The target is a lipo-like protein from Caulobacteraceae.

Target sequence: MQPPAGTAEVTGSVIYRERIMLAPPGVVTVTLADTSPMDAPAKVIATQVISDVRAPPINFKLAYDPAKIIPNHTYSVSARIEVDGKLRFITDTHTPVITRGAPTHVEMIAVGVPQT

Starting nanobody, numbered sequentially along the chain: EVQLVESGGGLVQAGDSLRLSCTASGRSISDYVVAWFRQAPGKEREFVSVIYLALRRTDYADSVRGRFSISADSAKNTVYLQMNSLKPEDTAVYYCAVTELGLGIRFIKTGKALHWGQGTQVTVSS

Folding the sequences together gives this model.
Amino acid sequence: MQPPAGTAEVTGSVIYRERIMLAPPGVVTVTLADTSPMDAPAKVIATQVISDVRAPPINFKLAYDPAKIIPNHTYSVSARIEVDGKLRFITDTHTPVITRGAPTHVEMIAVGVPQT
Amino acid sequence: EVQLVESGGGLVQAGDSLRLSCTASGRSISDYVVAWFRQAPGKEREFVSVIYLALRRTDYADSVRGRFSISADSAKNTVYLQMNSLKPEDTAVYYCAVTELGLGIRFIKTGKALHWGQGTQVTVSS
């Protein structure tokens, strides 16, 4: 069975290990980017913004055009969780996807930003 | 968008100290992972130090650990590299660089950055 032309997906979840509910609810931004350039900005391929988030897991689907994927490039996903416009959790591990043997379904762990 | 300007380089003698500054404009340094790299003549650019302000984390290359210290002053939008006990082997152009939060502190160590400064020369005479 061939995948649908012109779309493919990176899917997965974001969790954090702290046993807390987000109050008020958070906003999670998940980003897929081409992180290959050494001396140039990463090129954002797709972004999903997920609102009204109260607790993990936070499931995501990032659509991309497989015809635009360059096989020897590195593609990465990352996530951030904001509450009241302030960063509360952020991923702190490089998560490669799509190419060079990397998967298209991943689970990410976000770490807590120190509170002051 | 973000622009980075390094300063504080110069000619010093072995054993001296020097402090480099990397001042950002356009965006806050707290929006980034900020790192110092250096490139000696005829060598590849190498990682020196990194600060992840959002997570209050720092790291150093083994060759500078214990001698160099990275810090930040958010009010001045500036990251500093304090270089103590300088050696002739520390001679290089020093660059500051930033990358996105969320890719991990190890990501910038590979030399992949969103923006680079123009660099500042440090020369350590024996």

All structures and binding effects described here are predicted by computation, not measured in a laboratory.

## Tyrosine at 104

Does changing the binder's G to Y at position 104 improve binding? No, the prediction is a regression. In CDR3, G104 only grazes target D92 and T93, and with tyrosine the binder has no reliable pose. The loop may need glycine's flexibility, or may lack room for a ring. The starting design remains the parent, the design on which each new mutant is built.

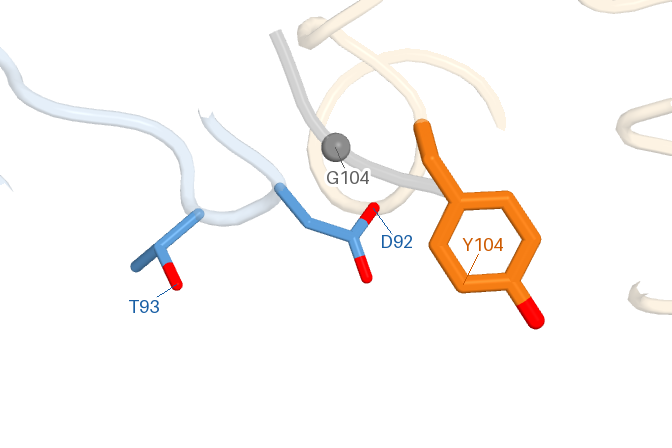
G to Y at position 104, laid onto the parent's pose near target D92 and T93, with the old side chain gray, the new one orange and target residues blue. Dashes in these pictures mark polar contacts in a single prediction; some don't hold up in repeat predictions, and the text doesn't count them.

## Lysine at 102

Say we engineer G to K at position 102. Gain, loss, or no real change in binding? A predicted loss. This CDR3 glycine makes a backbone hydrogen bond to target T91, whereas the lysine mutant cannot be placed with confidence. A long, charged side chain probably fits poorly so close to the target.

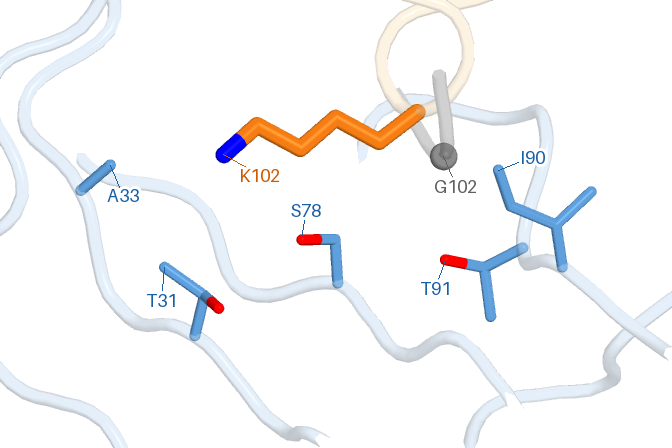
G to K at position 102, with target S78, I90 and T91.

## Valine at 107

With F to V at position 107, is binding tightened or loosened? Loosened, going by the prediction. F107 in CDR3 rests against target T35 and H94, and valine leaves the pose uncertain. Its short side chain likely cannot cover the same surface as the aromatic ring.

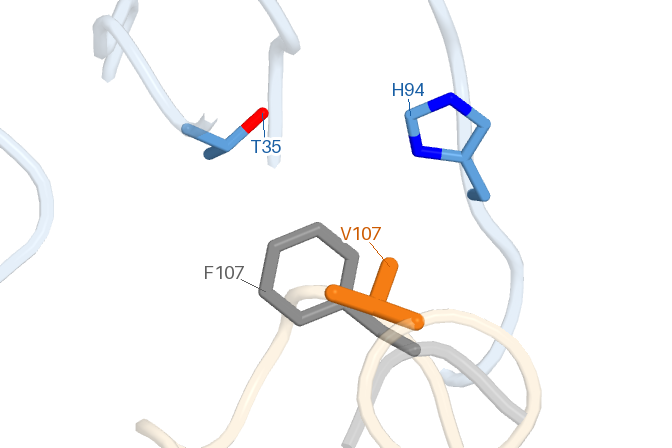
F to V at position 107, with target T35 and H94.

## Leucine at 102

Can we order G to L at position 102 without worrying about losing binding? No, binding is expected to drop. The parent's backbone bond to target T91 gives way to a complex with no dependable pose. Leucine is uncharged yet fails as lysine does, which points to bulk as the shared problem.

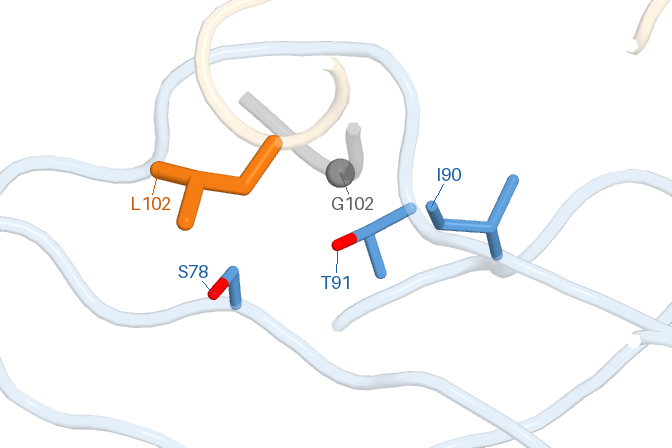
G to L at position 102, with target S78, I90 and T91.

## Glutamine at 112

Is K to Q at position 112 an improvement in binding? No, it is computed to be a step back. K112 in CDR3 lies against target M38, while the glutamine mutant finds no convincing pose. Glutamine is shorter and neutral, so lysine's reach or charge may matter.

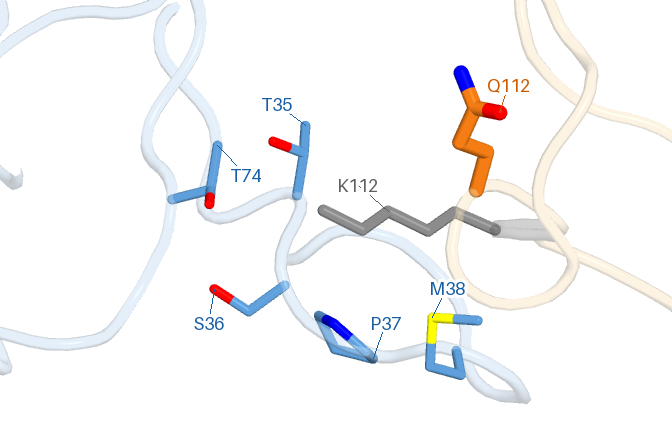
K to Q at position 112, laid onto the parent's pose, with target T35, S36, P37, M38 and T74.

## Serine at 102

Suppose we put in G to S at position 102. Does binding gain, lose or stay level? It makes a large predicted gain. Serine keeps glycine's backbone bond to target T91, adds a hydrogen bond to target S78 and packs against target I90. It seems small enough to fit where lysine and leucine do not, and its hydroxyl can pair with a polar neighbor.

Elsewhere, binder A113 gains a backbone-to-backbone bond with target A40 and binder W116 settles against target D39, though binder L55 stops packing against target D92. This mutant becomes the parent.

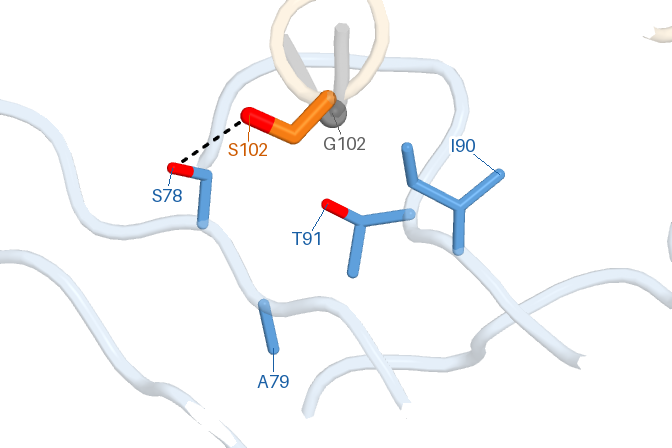
G to S at position 102, with target S78, A79, I90 and T91.

## Glutamine at 112, alongside S102

In the new parent, does K to Q at position 112 tighten or loosen binding? It loosens it greatly, by the prediction. K112 now donates a hydrogen bond to the backbone of target T35 and packs against target S36 and M38. With glutamine the pose is again unreliable, so S102 does not appear to make the lysine dispensable.

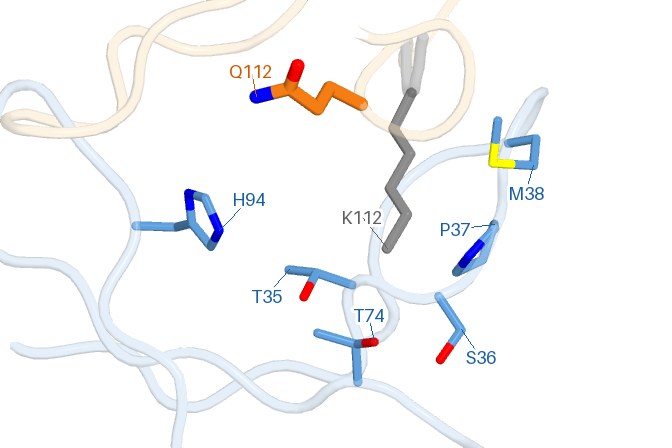
K to Q at position 112, laid onto the S102 parent's pose, with target T35, S36, M38, T74 and H94.

## Leucine at 112

Could we order K to L at position 112 with no fear for binding? No, predicted binding falls. Leucine's side chain cannot replace lysine's hydrogen bond to target T35, and it holds no steady contact. Binder A113 also loses its backbone bonds to target M38 and A40, and binder S102 loses its bond to target T91. New packing, of binder L55 on target D92 and binder R56 on target T116, evidently does not compensate.

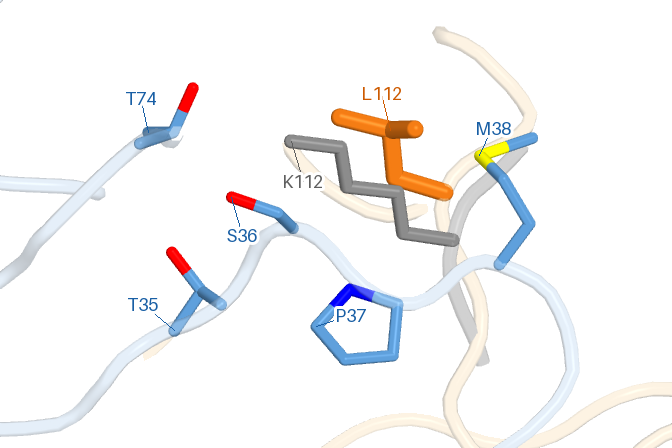
K to L at position 112, with target T35, S36, P37, M38 and T74.

## Methionine at 112

Does K to M at position 112 make a better binder? No, a weaker one is predicted. Methionine is long and flexible like lysine, but only brushes target T35 and S36. Binder A113 trades its backbone bond to target M38 for one to target D39, binder S102 loses its bond to target T91, and binder L55 regains target D92. Together, the substitutions at 112 suggest that the site needs both length and a charged tip that donates hydrogen bonds.

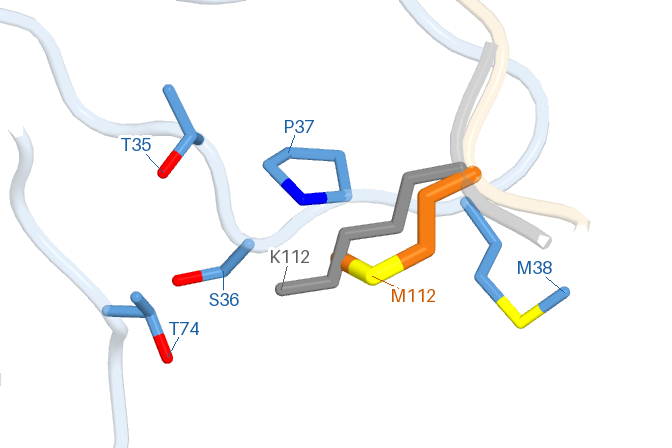
K to M at position 112, with target T35, S36, P37, M38 and T74.

## Serine at 105

Say we make I to S at position 105. Gain, loss, or little difference in binding? A computed loss. At this CDR3 position both residues make only glancing contact with target D92, so the contacts do not explain the result. Isoleucine may help support the loop's own shape.

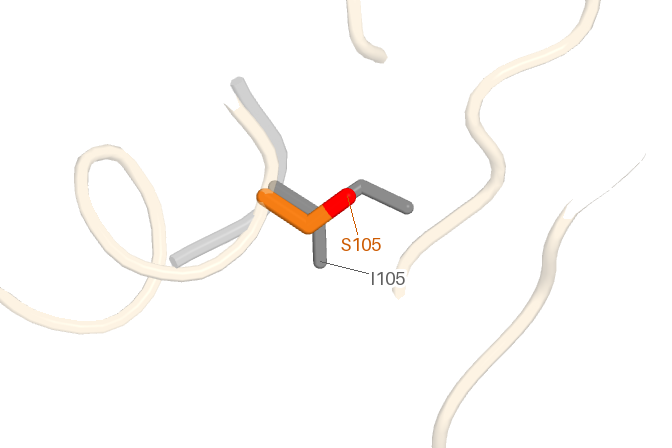
I to S at position 105, with no target residue close enough to be drawn.

## Glutamine at 52

With Y to Q at position 52, is the grip tighter or looser? Looser, as modelled. Y52 in CDR2 skims target I90 and T91, while glutamine skims target D92 and binder L55 gains packing against target I90. These small shifts offer no clear cause, although the ring may brace the binding loops.

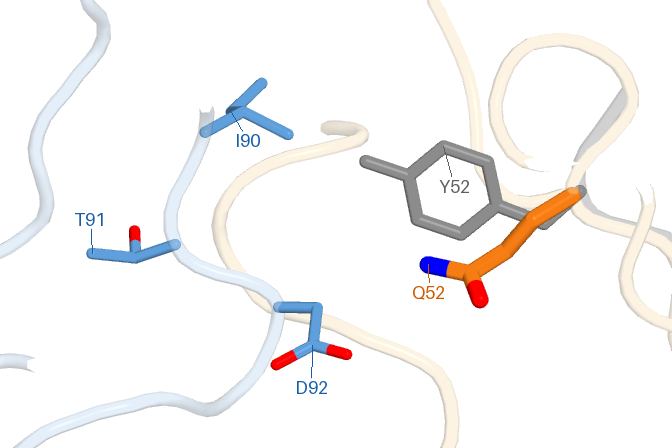
Y to Q at position 52, with target I90, T91 and D92.

## Histidine at 54

Can we order A to H at position 54 and count on keeping binding? No, a steep drop is predicted. A54 in CDR2 lightly touches target V113 and P114, and histidine adds only a faint touch on target L87. Farther off, binder K112 loses its bond to target T35 and binder A113 its bond to target A40, while binder L103 gains packing on target T35. The rigid ring may shift the binder without packing well itself.

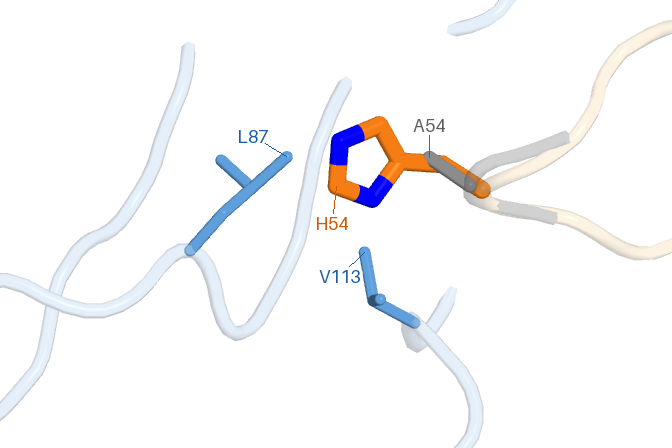
A to H at position 54, with target L87 and V113.

## Threonine at 103

Does L to T at position 103 improve binding? No, it is a predicted regression. L103 in CDR3 packs against target H94 and forms a backbone-to-backbone bond with it, whereas threonine just grazes target D92.

The loop appears to slip: binder S102 and G104 form new backbone bonds with target T93 and D92 respectively, and binder L114 packs against target A40. That comes at the cost of S102's contacts with target S78, I90 and T91.

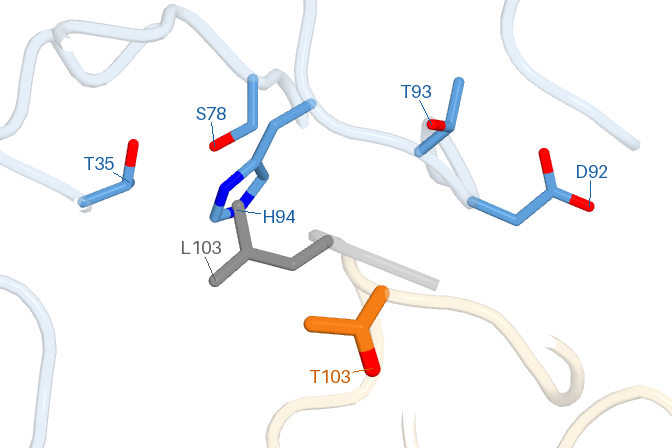
L to T at position 103, with target T35, S78, D92, T93 and H94.

## Isoleucine at 103

Suppose we engineer L to I at position 103. Gain, loss, or no real change in binding? A large predicted loss. Leucine's hold on target H94 gives way to an uncertain pose, even though isoleucine is just as big and hydrophobic. Both isoleucine and threonine branch right next to the backbone, which may disturb the pairing with H94.

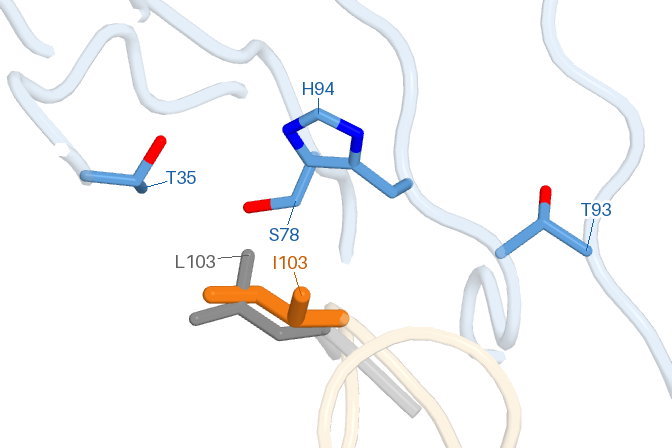
L to I at position 103, with target T35, S78, T93 and H94.

## Arginine at 54

With A to R at position 54, is binding tightened or loosened? Tightened, according to the prediction. Where alanine hardly reaches the target, arginine packs against target L87 and V113. Unlike histidine's ring, its long, flexible stem can plausibly lie along these hydrophobic residues while its charged end stays in water. This mutant becomes the parent, carrying S102 and R54.

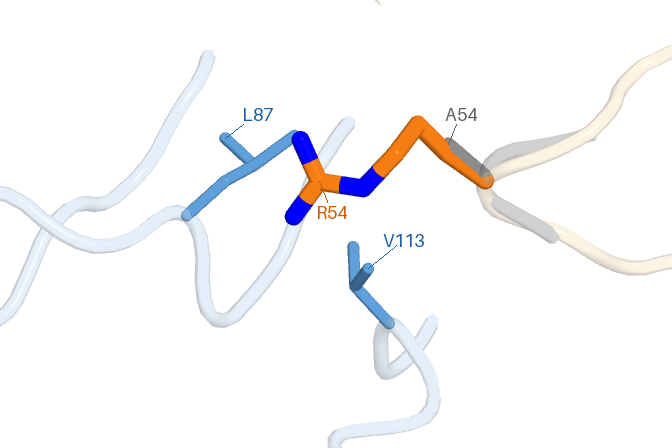
A to R at position 54, with target L87 and V113.

## Proline at 114

Can we order L to P at position 114 without worrying about binding? Yes, binding is expected to hold steady. At this CDR3 position, leucine and proline both pack against target P41, so leucine's full length seems unnecessary. With no clear gain, the parent keeps L114.

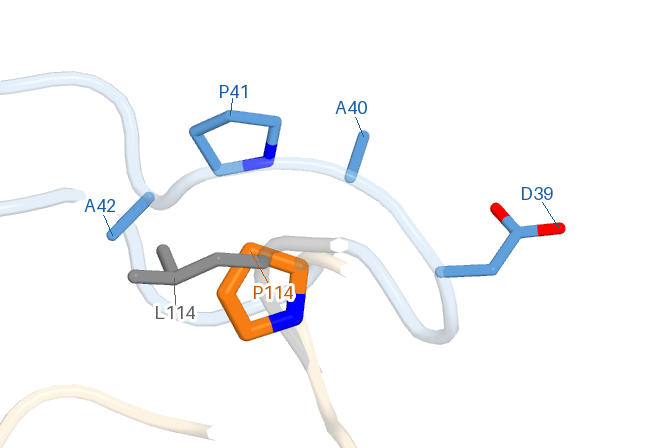
L to P at position 114, with target D39, A40, P41 and A42.

## Alanine at 114

Does L to A at position 114 represent an improvement in binding? Yes, a predicted improvement. Alanine packs against target P41 just as leucine does, so the contacts alone do not account for the gain. It may let the neighboring backbone sit comfortably against the target, without leucine's bulk or proline's constraint. The substitution is kept.

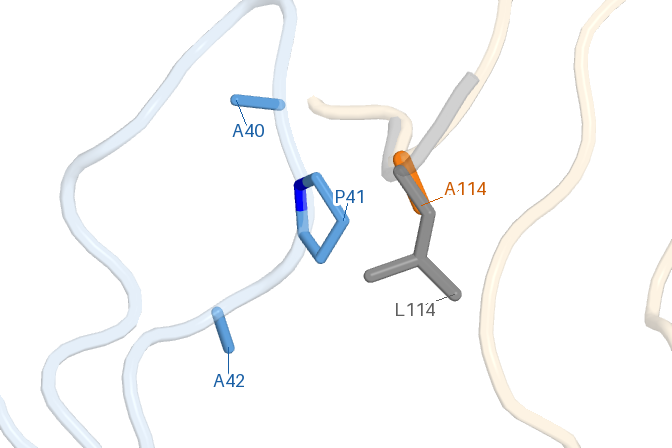
L to A at position 114, with target A40, P41 and A42.

## What this target wants

The best design combines G to S at position 102, A to R at position 54 and L to A at position 114. It is predicted to bind far better than the starting nanobody, with a confidently modelled interface.

Final sequence: EVQLVESGGGLVQAGDSLRLSCTASGRSISDYVVAWFRQAPGKEREFVSVIYLRLRRTDYADSVRGRFSISADSAKNTVYLQMNSLKPEDTAVYYCAVTELSLGIRFIKTGKAAHWGQGTQVTVSS

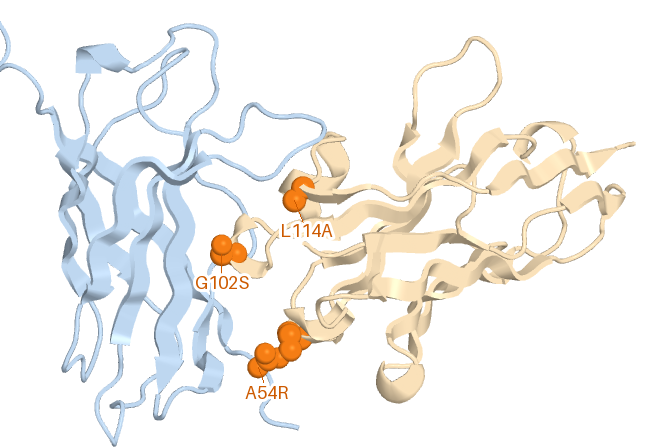
The whole final complex, with the target pale blue, the binder pale orange and the side chains that differ from the start as orange spheres.

The predictions favor a CDR3 that fits closely and pairs its backbone with the target's. Binder position 102 suits a small hydroxyl-bearing side chain, to meet target S78 and I90 while the backbone bonds to target T91. Binder L103 and the aromatic F107 hold target H94. Position 112 favors lysine, which in the final model hydrogen-bonds to target T35 and T74 and lies along target S36 and M38. Next to it, binder A113 pairs with the backbone of target M38 and A40, and a small residue at 114 suffices for target P41.

In CDR2, the predictions favor a long, flexible side chain at 54 against target L87 and V113. Binder L55 covers target V111 and V113, and binder R56 meets target P114. Binder R57 and the framework's R45 form salt bridges with target D92 and D39 respectively, and binder W116 also bonds to target D39 and M38. These supporting residues were not varied, so their importance is inferred from contacts alone.

In the binder, the predictions argue against bulk at 102 or 104, branching next to the backbone at 103, a small side chain at 107, neutral replacements at 112 and histidine at 54. They also favor keeping Y52 and I105, although neither makes much contact with the target.